A tryptophan sits on a helix of the target, a PqqD family protein from Sphingomonas sp., in a site that joins greasy helical surfaces to the edge of a strand. The binder is a 122-residue nanobody, numbered sequentially rather than by an antibody scheme.

Target: MQNFETDHGLLIGSITPNPDMLSTELDGDVVLMSAEQGRYYALDAVASSVWRRLDAGLTGEALIADLVADFQGNSEQIRADVLALLRNWLKEGLVRVDA

Starting nanobody: QVQLVETGGGLVQAGGSLRLSCAASGNIFSDSDVGWYRQAPGKQRELVAAITSDGSTKYADSVQGRFTISRDNAKNAVYLQMNSLTPEDTAVYFCNAIEIINKGWGTYVVYWGQGTQVTVSS

Predicted complex (target, then binder):
């Protein structure tokens, strides 16, 4: 899948947690378990913050805007980091995109 | 699903050597940090040795100079060579792999093996 087409879908589509993922917290960080695949995911503090913001659905543009508002960092770098994270989460099946 | 399997444990006399192996059922090690941990009865699990995906190594002070961790990505395996063993090395040894899904804003898959017993007799 080409990054251009994937990035476009992530930016305009609604991104939601895959409902099949079991979620808990360990010392404030998100831990996810795929019962279907038997895999155990650990998210660091920043990734956990992104995960919690998805809630019932959020476009990639809205997510980026929220993070830019909350972080004191370069907006282009935040955009790049968010897209990289979301591409990998989509590939792993942690999220779904409803365009 | 990917499983880690430790082998090479057993009973050995003090001063002896053992080589532990950790094999993965899936091709995950090239993108993983791998560690050997051990747990003696009544003690907390402790890190013994680690090797990063780029090949850097780290050792607990108690094993430095006696143990060597190594990686063979072609064989999809990680090894722990244990020399000059003492009774204090008696423990269940566990392989742990942390597969990197995303760097920076980090997402990782965590794997543990079931462990292999190492017993060092005096």
């Amino acid at each position: 899948m080409q990054n251009f087409e994937t990035d476009h879908g992530l930016l305009i589509g609604s991104i939601t947690p895959n409902p099949d993922m079991l979620s808990t917290e360990l010392d404030g960080d998100v831990v996810l378990m795929s019962a279907e695949q038997g895999r155990y995911y650990a998210l660091d503090a920043v990734a956990s913050s992104v995960w919690r913001r998805l809630d019932a659905g959020l476009t990639g543009e809205a997510l980026i805007a929220d993070l830019v508002a909350d972080f004191q960092g370069n907006s282009e770098q935040i955009r790049a980091d968010v897209l990289a994270l979301l591409r990998n989460w989509l590939k792993e099946g942690l999220v779904r995109v409803d365009a | 699903q990917v499983q880690l399997v430790e082998t090479g444990g057993g009973l050995v006399q003090a001063g002896g050597s053992l080589r532990l192996s950790c094999a993965a059922s899936g091709n995950i090690f090239s993108d993983s940090d791998v560690g050997w941990y051990r747990q003696a009865p009544g003690k907390q699990r402790e890190l013994v040795a680690a090797i990063t995906s780029d090949g850097s190594t780290k050792y607990a002070d108690s094993v430095q100079g006696r143990f060597t961790i190594s990686r063979d990505n072609a064989k999809n395996a990680v090894y722990l060579q244990m020399n000059s063993l003492t009774p204090e090395d008696t423990a269940v040894y566990f392989c742990n792999a942390i597969e990197i899904i995303n760097k920076g804003w980090g997402t990782y898959v965590v794997y543990w093996g079931q462990g292999t017993q190492v017993t060092v007799s005096s």

Every structure here is computed, and every verdict on binding comes from a prediction, not a measurement.

That tryptophan is Trp89, and the nanobody reaches it with its CDR3 loop, hydrogen-bonding through Thr107. The backbone at binder positions 106, 108 and 110 pairs with target Asp44, Ala42 and Tyr40, like an added strand. Binder Trp105 lies in a mostly hydrophobic pocket. Each step alters the working design, the best so far, and changes are in CDR3 unless noted.

Problem: What comes of changing Ile98 to Ala, Asn102 to His, Gly106 to Glu and Val110 to Ile?

Solution: The set is predicted to be beneficial and becomes the working design. His102 gives up a hydrogen bond to target Asn88 but packs against Ala84, Leu85 and Asn88. Ile110 adds packing on target Tyr40 and Ala42. Glu106 keeps the backbone bonds to target Asp44 and rests against it, despite their like charges. Position 98 makes no lasting contact either way. Broader packing may explain the gain, though no single change can claim it.

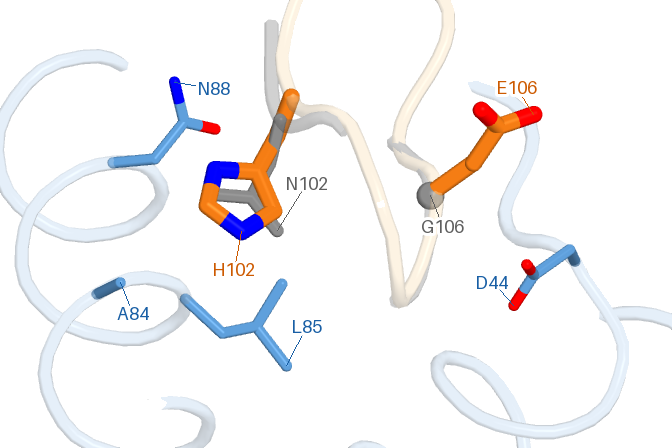
Gly106 to Glu and Asn102 to His, with old side chains in gray, new ones in orange, and target Asp44, Ala84, Leu85 and Asn88 in blue. Here and below, any dashes link polar atoms that lie close in one sampled model; only those that persist from model to model count as bonds in the text.

Problem: How do Glu99 to Lys and Trp105 to Phe fare?

Solution: They are predicted to diminish binding sharply. Phe105 stays in the pocket and gains target Ala47, but no longer reaches Leu67 or Phe71. Position 99 has no steady contact before or after. Either ring shape or the charge reversal could matter; the contacts do not settle it.

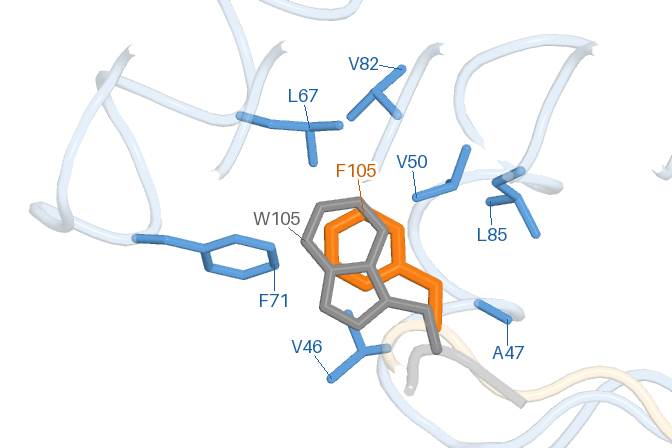
Trp105 to Phe among target Val46, Val50, Leu67, Phe71 and Leu85.

Problem: What about Glu106 to Asp, Thr107 to Val and Tyr108 to Pro?

Solution: This trio is predicted to be strongly deleterious, and no reliable pose emerges. Valine lacks the hydroxyl that Thr107 offers target Trp89, and proline has no backbone NH for strand pairing, so the bond to target Ala42 may suffer too.

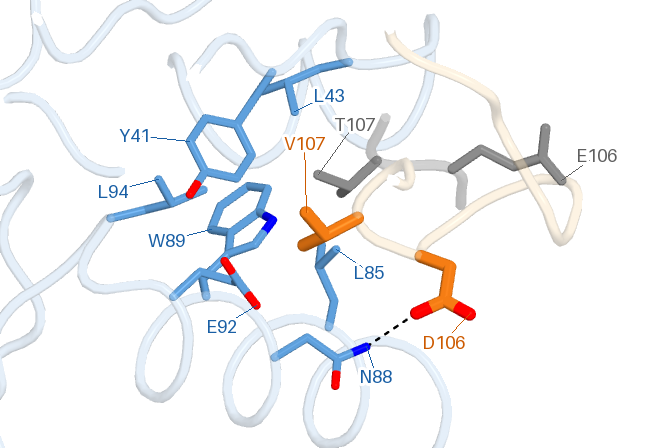
Thr107 to Val and Glu106 to Asp, with target Leu43, Leu85 and Trp89.

Problem: What follows from Thr107 to Trp, Tyr108 to Leu and Ile110 to Phe?

Solution: Predicted binding falls steeply, leaving the nanobody's placement uncertain. Thr107 fits against target Leu43 and Trp89, and Ile110 against Tyr40 and Ala42. Large rings may crowd those spots.

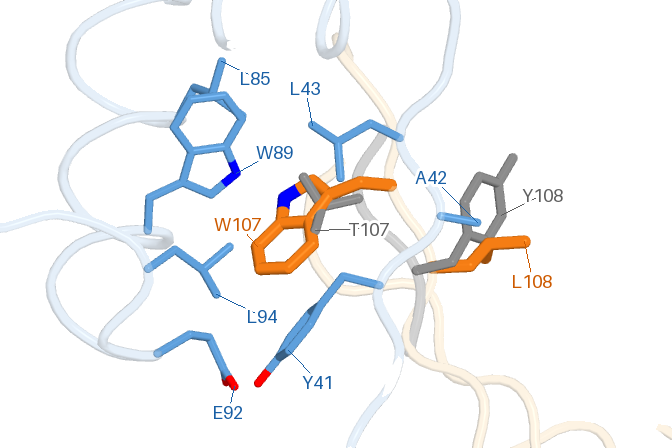
Thr107 to Trp and Tyr108 to Leu, with target Ala42, Leu43 and Trp89.

Problem: How does the loop take Trp105 to His, Glu106 to Ile, Tyr108 to Leu and Ile110 to Thr?

Solution: These are predicted to be highly deleterious, and the nanobody docks differently. His105 is out of the pocket, only grazing target Asp44, while Ile106 moves onto target Leu26, Asp29, Val31 and Ala42. Leu108 and Thr110 still touch the target's strand, but all three positions lose their backbone pairing, which the new packing apparently cannot replace.

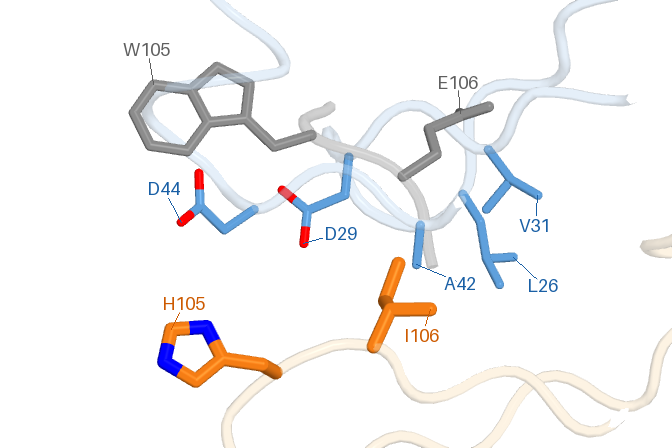
Trp105 to His and Glu106 to Ile in superimposed binders, with target Leu26, Asp29, Val31, Ala42 and Asp44.

Problem: Where do Ile101 to Thr, His102 to Tyr, Tyr108 to Ile and Ile110 to Thr lead?

Solution: They are predicted to diminish binding greatly, with no dependable pose. Ile101 packs on target Tyr41 and Glu92, and Ile110 on Tyr40 and Ala42. Smaller, more polar threonines would plausibly cover both patches less well.

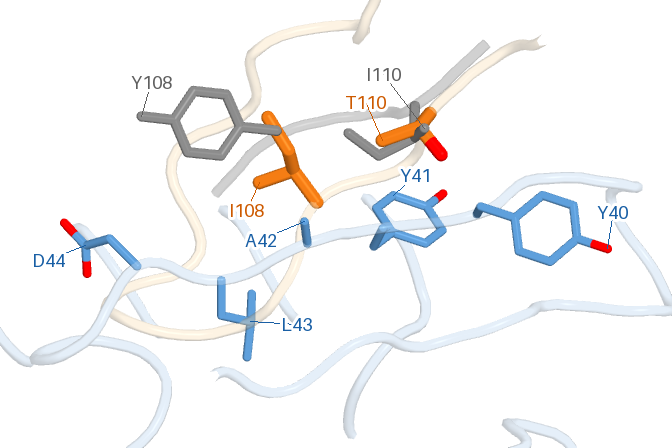
Tyr108 to Ile and Ile110 to Thr along target Tyr40 to Asp44.

Problem: What is the effect of Gly104 to Val, Glu106 to Phe, Tyr108 to Phe and Ile110 to Val?

Solution: The predicted effect is severely deleterious, and the complex cannot be modelled with confidence. Val110 already paired with the target in the starting design, so suspicion falls more on the others, including new bulk at 104 and 106 beside target Asp44.

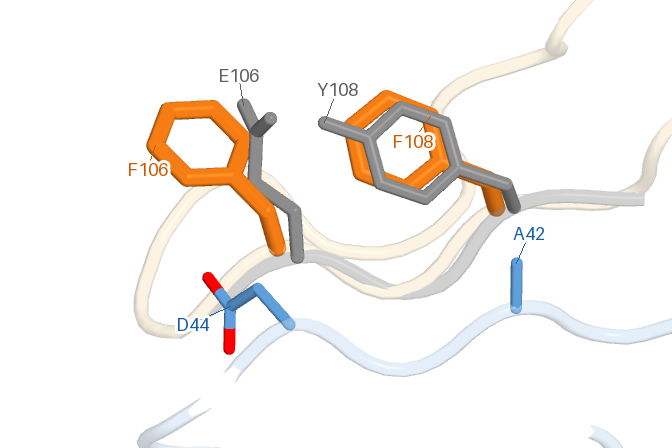
Glu106 to Phe and Tyr108 to Phe near target Ala42 and Asp44.

Problem: And Ile101 to Gln with Trp105 to Asn?

Solution: Binding is predicted to weaken markedly, and no clear pose remains. Two hydrophobic side chains become polar amides. Asparagine seems a poor partner for the target's Val46, Val50, Val82 and Leu85, since burying it costs hydrogen bonds to water.

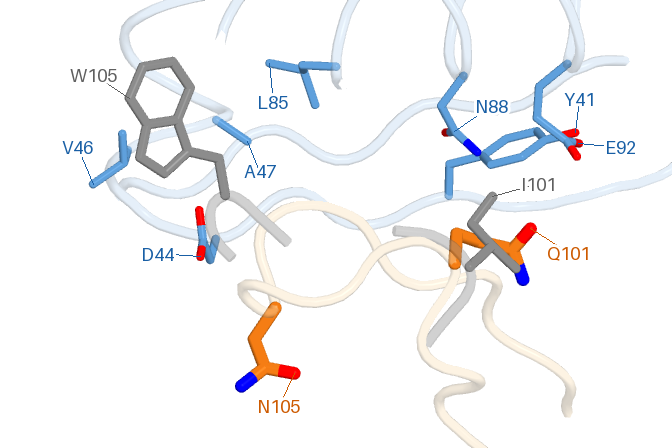
Trp105 to Asn and Ile101 to Gln, overlaid on the working design's pose with target Tyr41, Val46, Leu85 and Glu92.

Problem: What happens with Trp105 to Met and Val109 to Leu?

Solution: The pair is predicted to boost binding and is carried forward. Met105 packs on target Val46, Ala47, Asp81, Val82 and Leu85, letting go of Val50, Leu67 and Phe71. Leu109 keeps valine's partners, target Arg39 and Tyr41. Flexible methionine may mould to the pocket, or leucine may fit better. Either way, losing Leu67 and Phe71 is unlikely to explain the Phe105 result by itself.

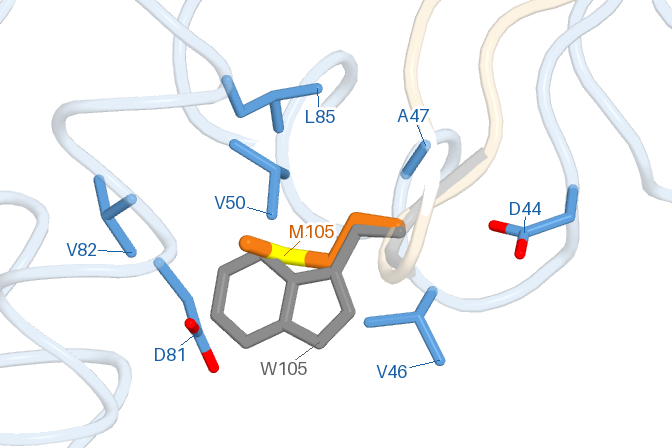
Trp105 to Met among target Val46, Ala47, Asp81, Val82 and Leu85.

Problem: How do Glu106 to His and Ile110 to Tyr play out?

Solution: They are predicted to be strongly deleterious, with no trustworthy pose. Both positions hold the backbone pairing, and Ile110 now nestles against target Tyr40, Tyr41 and Ala42. Rings at the two ends of this stretch may disturb its fit.

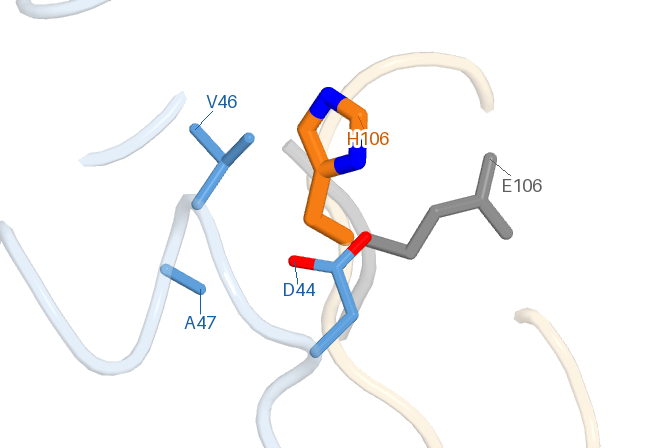
Glu106 to His beside target Asp44, Val46 and Ala47.

Problem: What do Ile101 to Ala and Tyr108 to Ile bring?

Solution: A large drop in binding is predicted, and the pose becomes unreliable. Alanine is probably too short to bridge target Tyr41 and Glu92, while isoleucine may not reproduce tyrosine's packing on target Ala42.

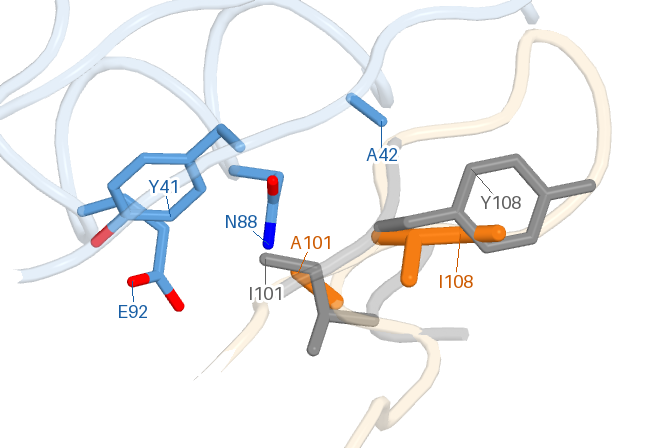
Ile101 to Ala and Tyr108 to Ile, with target Tyr41, Ala42, Asn88 and Glu92.

Problem: What results from Asp33 to Asn in CDR1, Lys103 to Ser and Gly104 to Pro?

Solution: Together they are predicted to be beneficial, and the working design takes all three. Contacts explain little: positions 33 and 103 have no steady partner, and Pro104 brushes target Asp81 where glycine brushed Asp44. Proline might stiffen the loop in a useful shape, but that is conjecture.

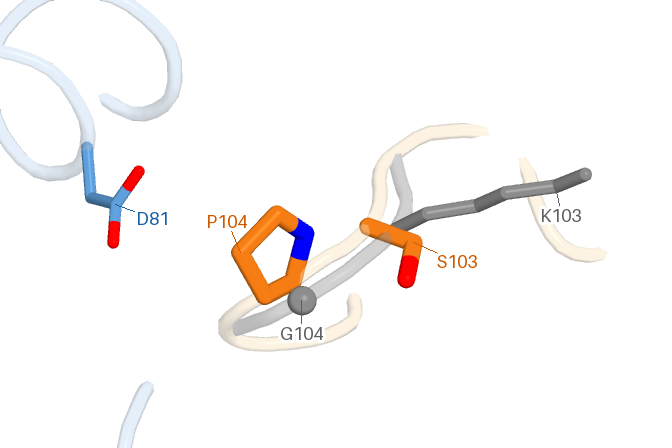
Gly104 to Pro and Lys103 to Ser near target Asp81.

Problem: How does the design respond to Thr107 to Ile and Leu109 to Val?

Solution: These are predicted to diminish binding heavily, and no convincing pose is found. Val109 served in earlier working designs, which points toward Ile107. It is bulkier than threonine and has no hydroxyl to offer target Trp89.

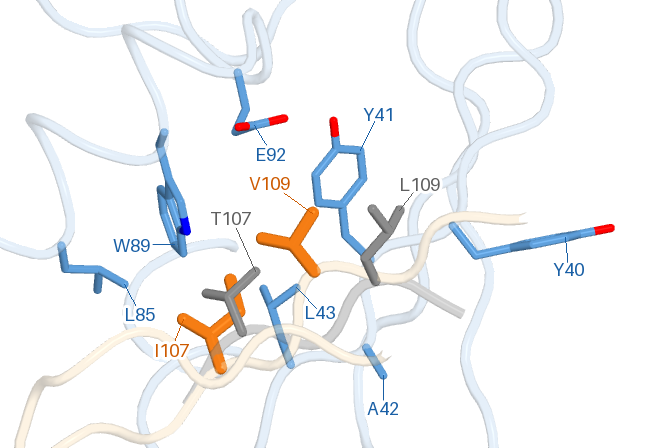
Thr107 to Ile and Leu109 to Val, with target Tyr41, Leu43 and Trp89.

Problem: What about Ile101 to Leu, Tyr108 to Thr and Ile110 to Thr?

Solution: The prediction is strongly deleterious, with the docking left unresolved. Threonine generally suits strands, but here it offers less hydrophobic surface to target Tyr40, Tyr41 and Ala42. Leucine's different branching at 101 may also count.

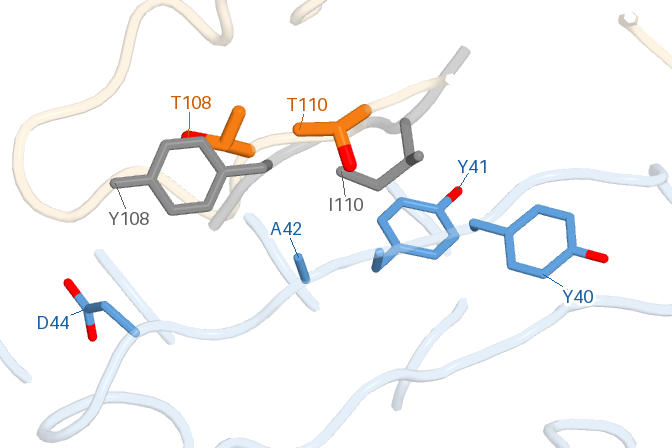
Ile110 to Thr and Tyr108 to Thr facing target Tyr40, Tyr41 and Ala42.

Problem: What comes of Ile101 to Tyr and Pro104 to Tyr?

Solution: Predicted binding drops a long way, and no pose is credible. Tyrosine may not fit isoleucine's place against target Tyr41 and Glu92, and any loop shaping from Pro104 is gone.

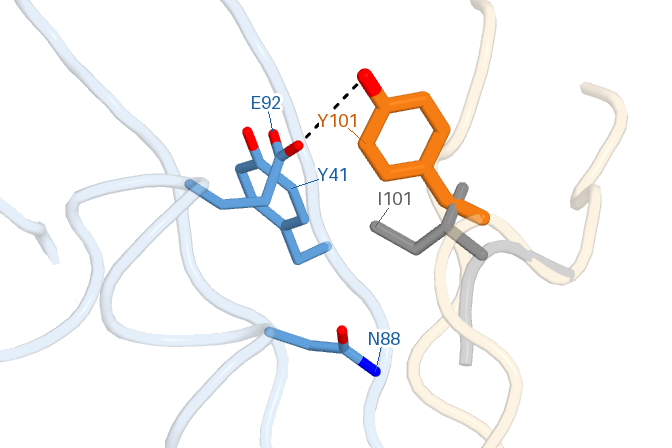
Ile101 to Tyr with target Tyr41, Asn88 and Glu92.

Problem: How do Pro104 to Thr, Thr107 to Ser and Tyr108 to Ile fare?

Solution: They are predicted to be very deleterious, again without a firm pose. Serine keeps a hydroxyl for target Trp89 but lacks the methyl that may pack on Leu43. Replacing Tyr108 or Pro104 could equally be responsible.

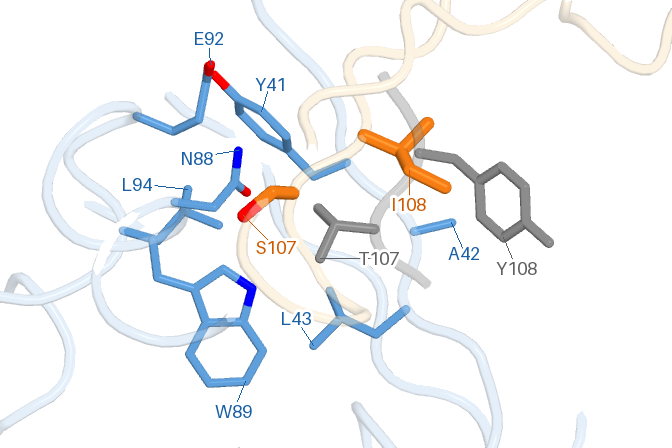
Tyr108 to Ile and Thr107 to Ser, overlaid on the working design's pose with target Ala42, Leu43 and Trp89.

The best design is the one from step 12, which carries the changes of steps 1, 9 and 12. It is predicted to bind far better than the start, with a confidently modelled interface.

Final nanobody: QVQLVETGGGLVQAGGSLRLSCAASGNIFSDSNVGWYRQAPGKQRELVAAITSDGSTKYADSVQGRFTISRDNAKNAVYLQMNSLTPEDTAVYFCNAAEIIHSPMETYLIYWGQGTQVTVSS

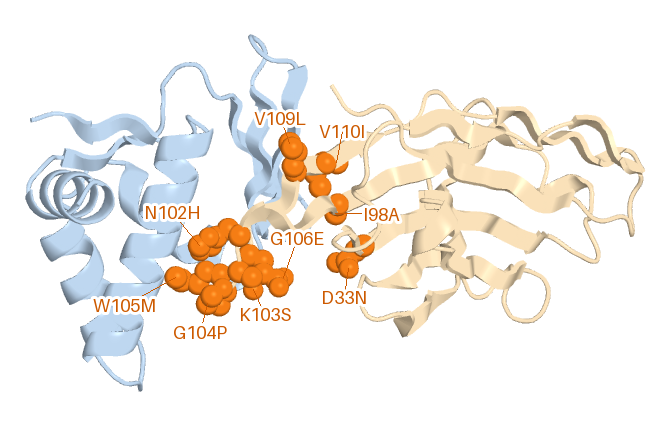
The final complex, with the target in pale blue, the binder in pale orange and side chains that differ from the start as orange spheres.

The predictions favor a CDR3 whose backbone at 106, 108 and 110 pairs with target Asp44, Ala42 and Tyr40. Along that stretch they favor Glu106 despite its charge, small hydroxyl-bearing Thr107 against target Leu43 and Trp89, Tyr108 over Ala42, and aliphatic Leu109 and Ile110 around Arg39 to Ala42. On the helical side, they favor flexible, hydrophobic Met105 in the pocket at target Val46, Val82 and Leu85, with binder Ile101 on Tyr41 and Glu92, His102 on Ala84, Leu85 and Asn88, and proline at 104.

They disfavor polar residues at 105, rings at 106 or 110, threonine at 110, and any tested replacement of Ile101, Thr107 or Tyr108. Since changes always come in groups, these preferences describe combinations more surely than single residues.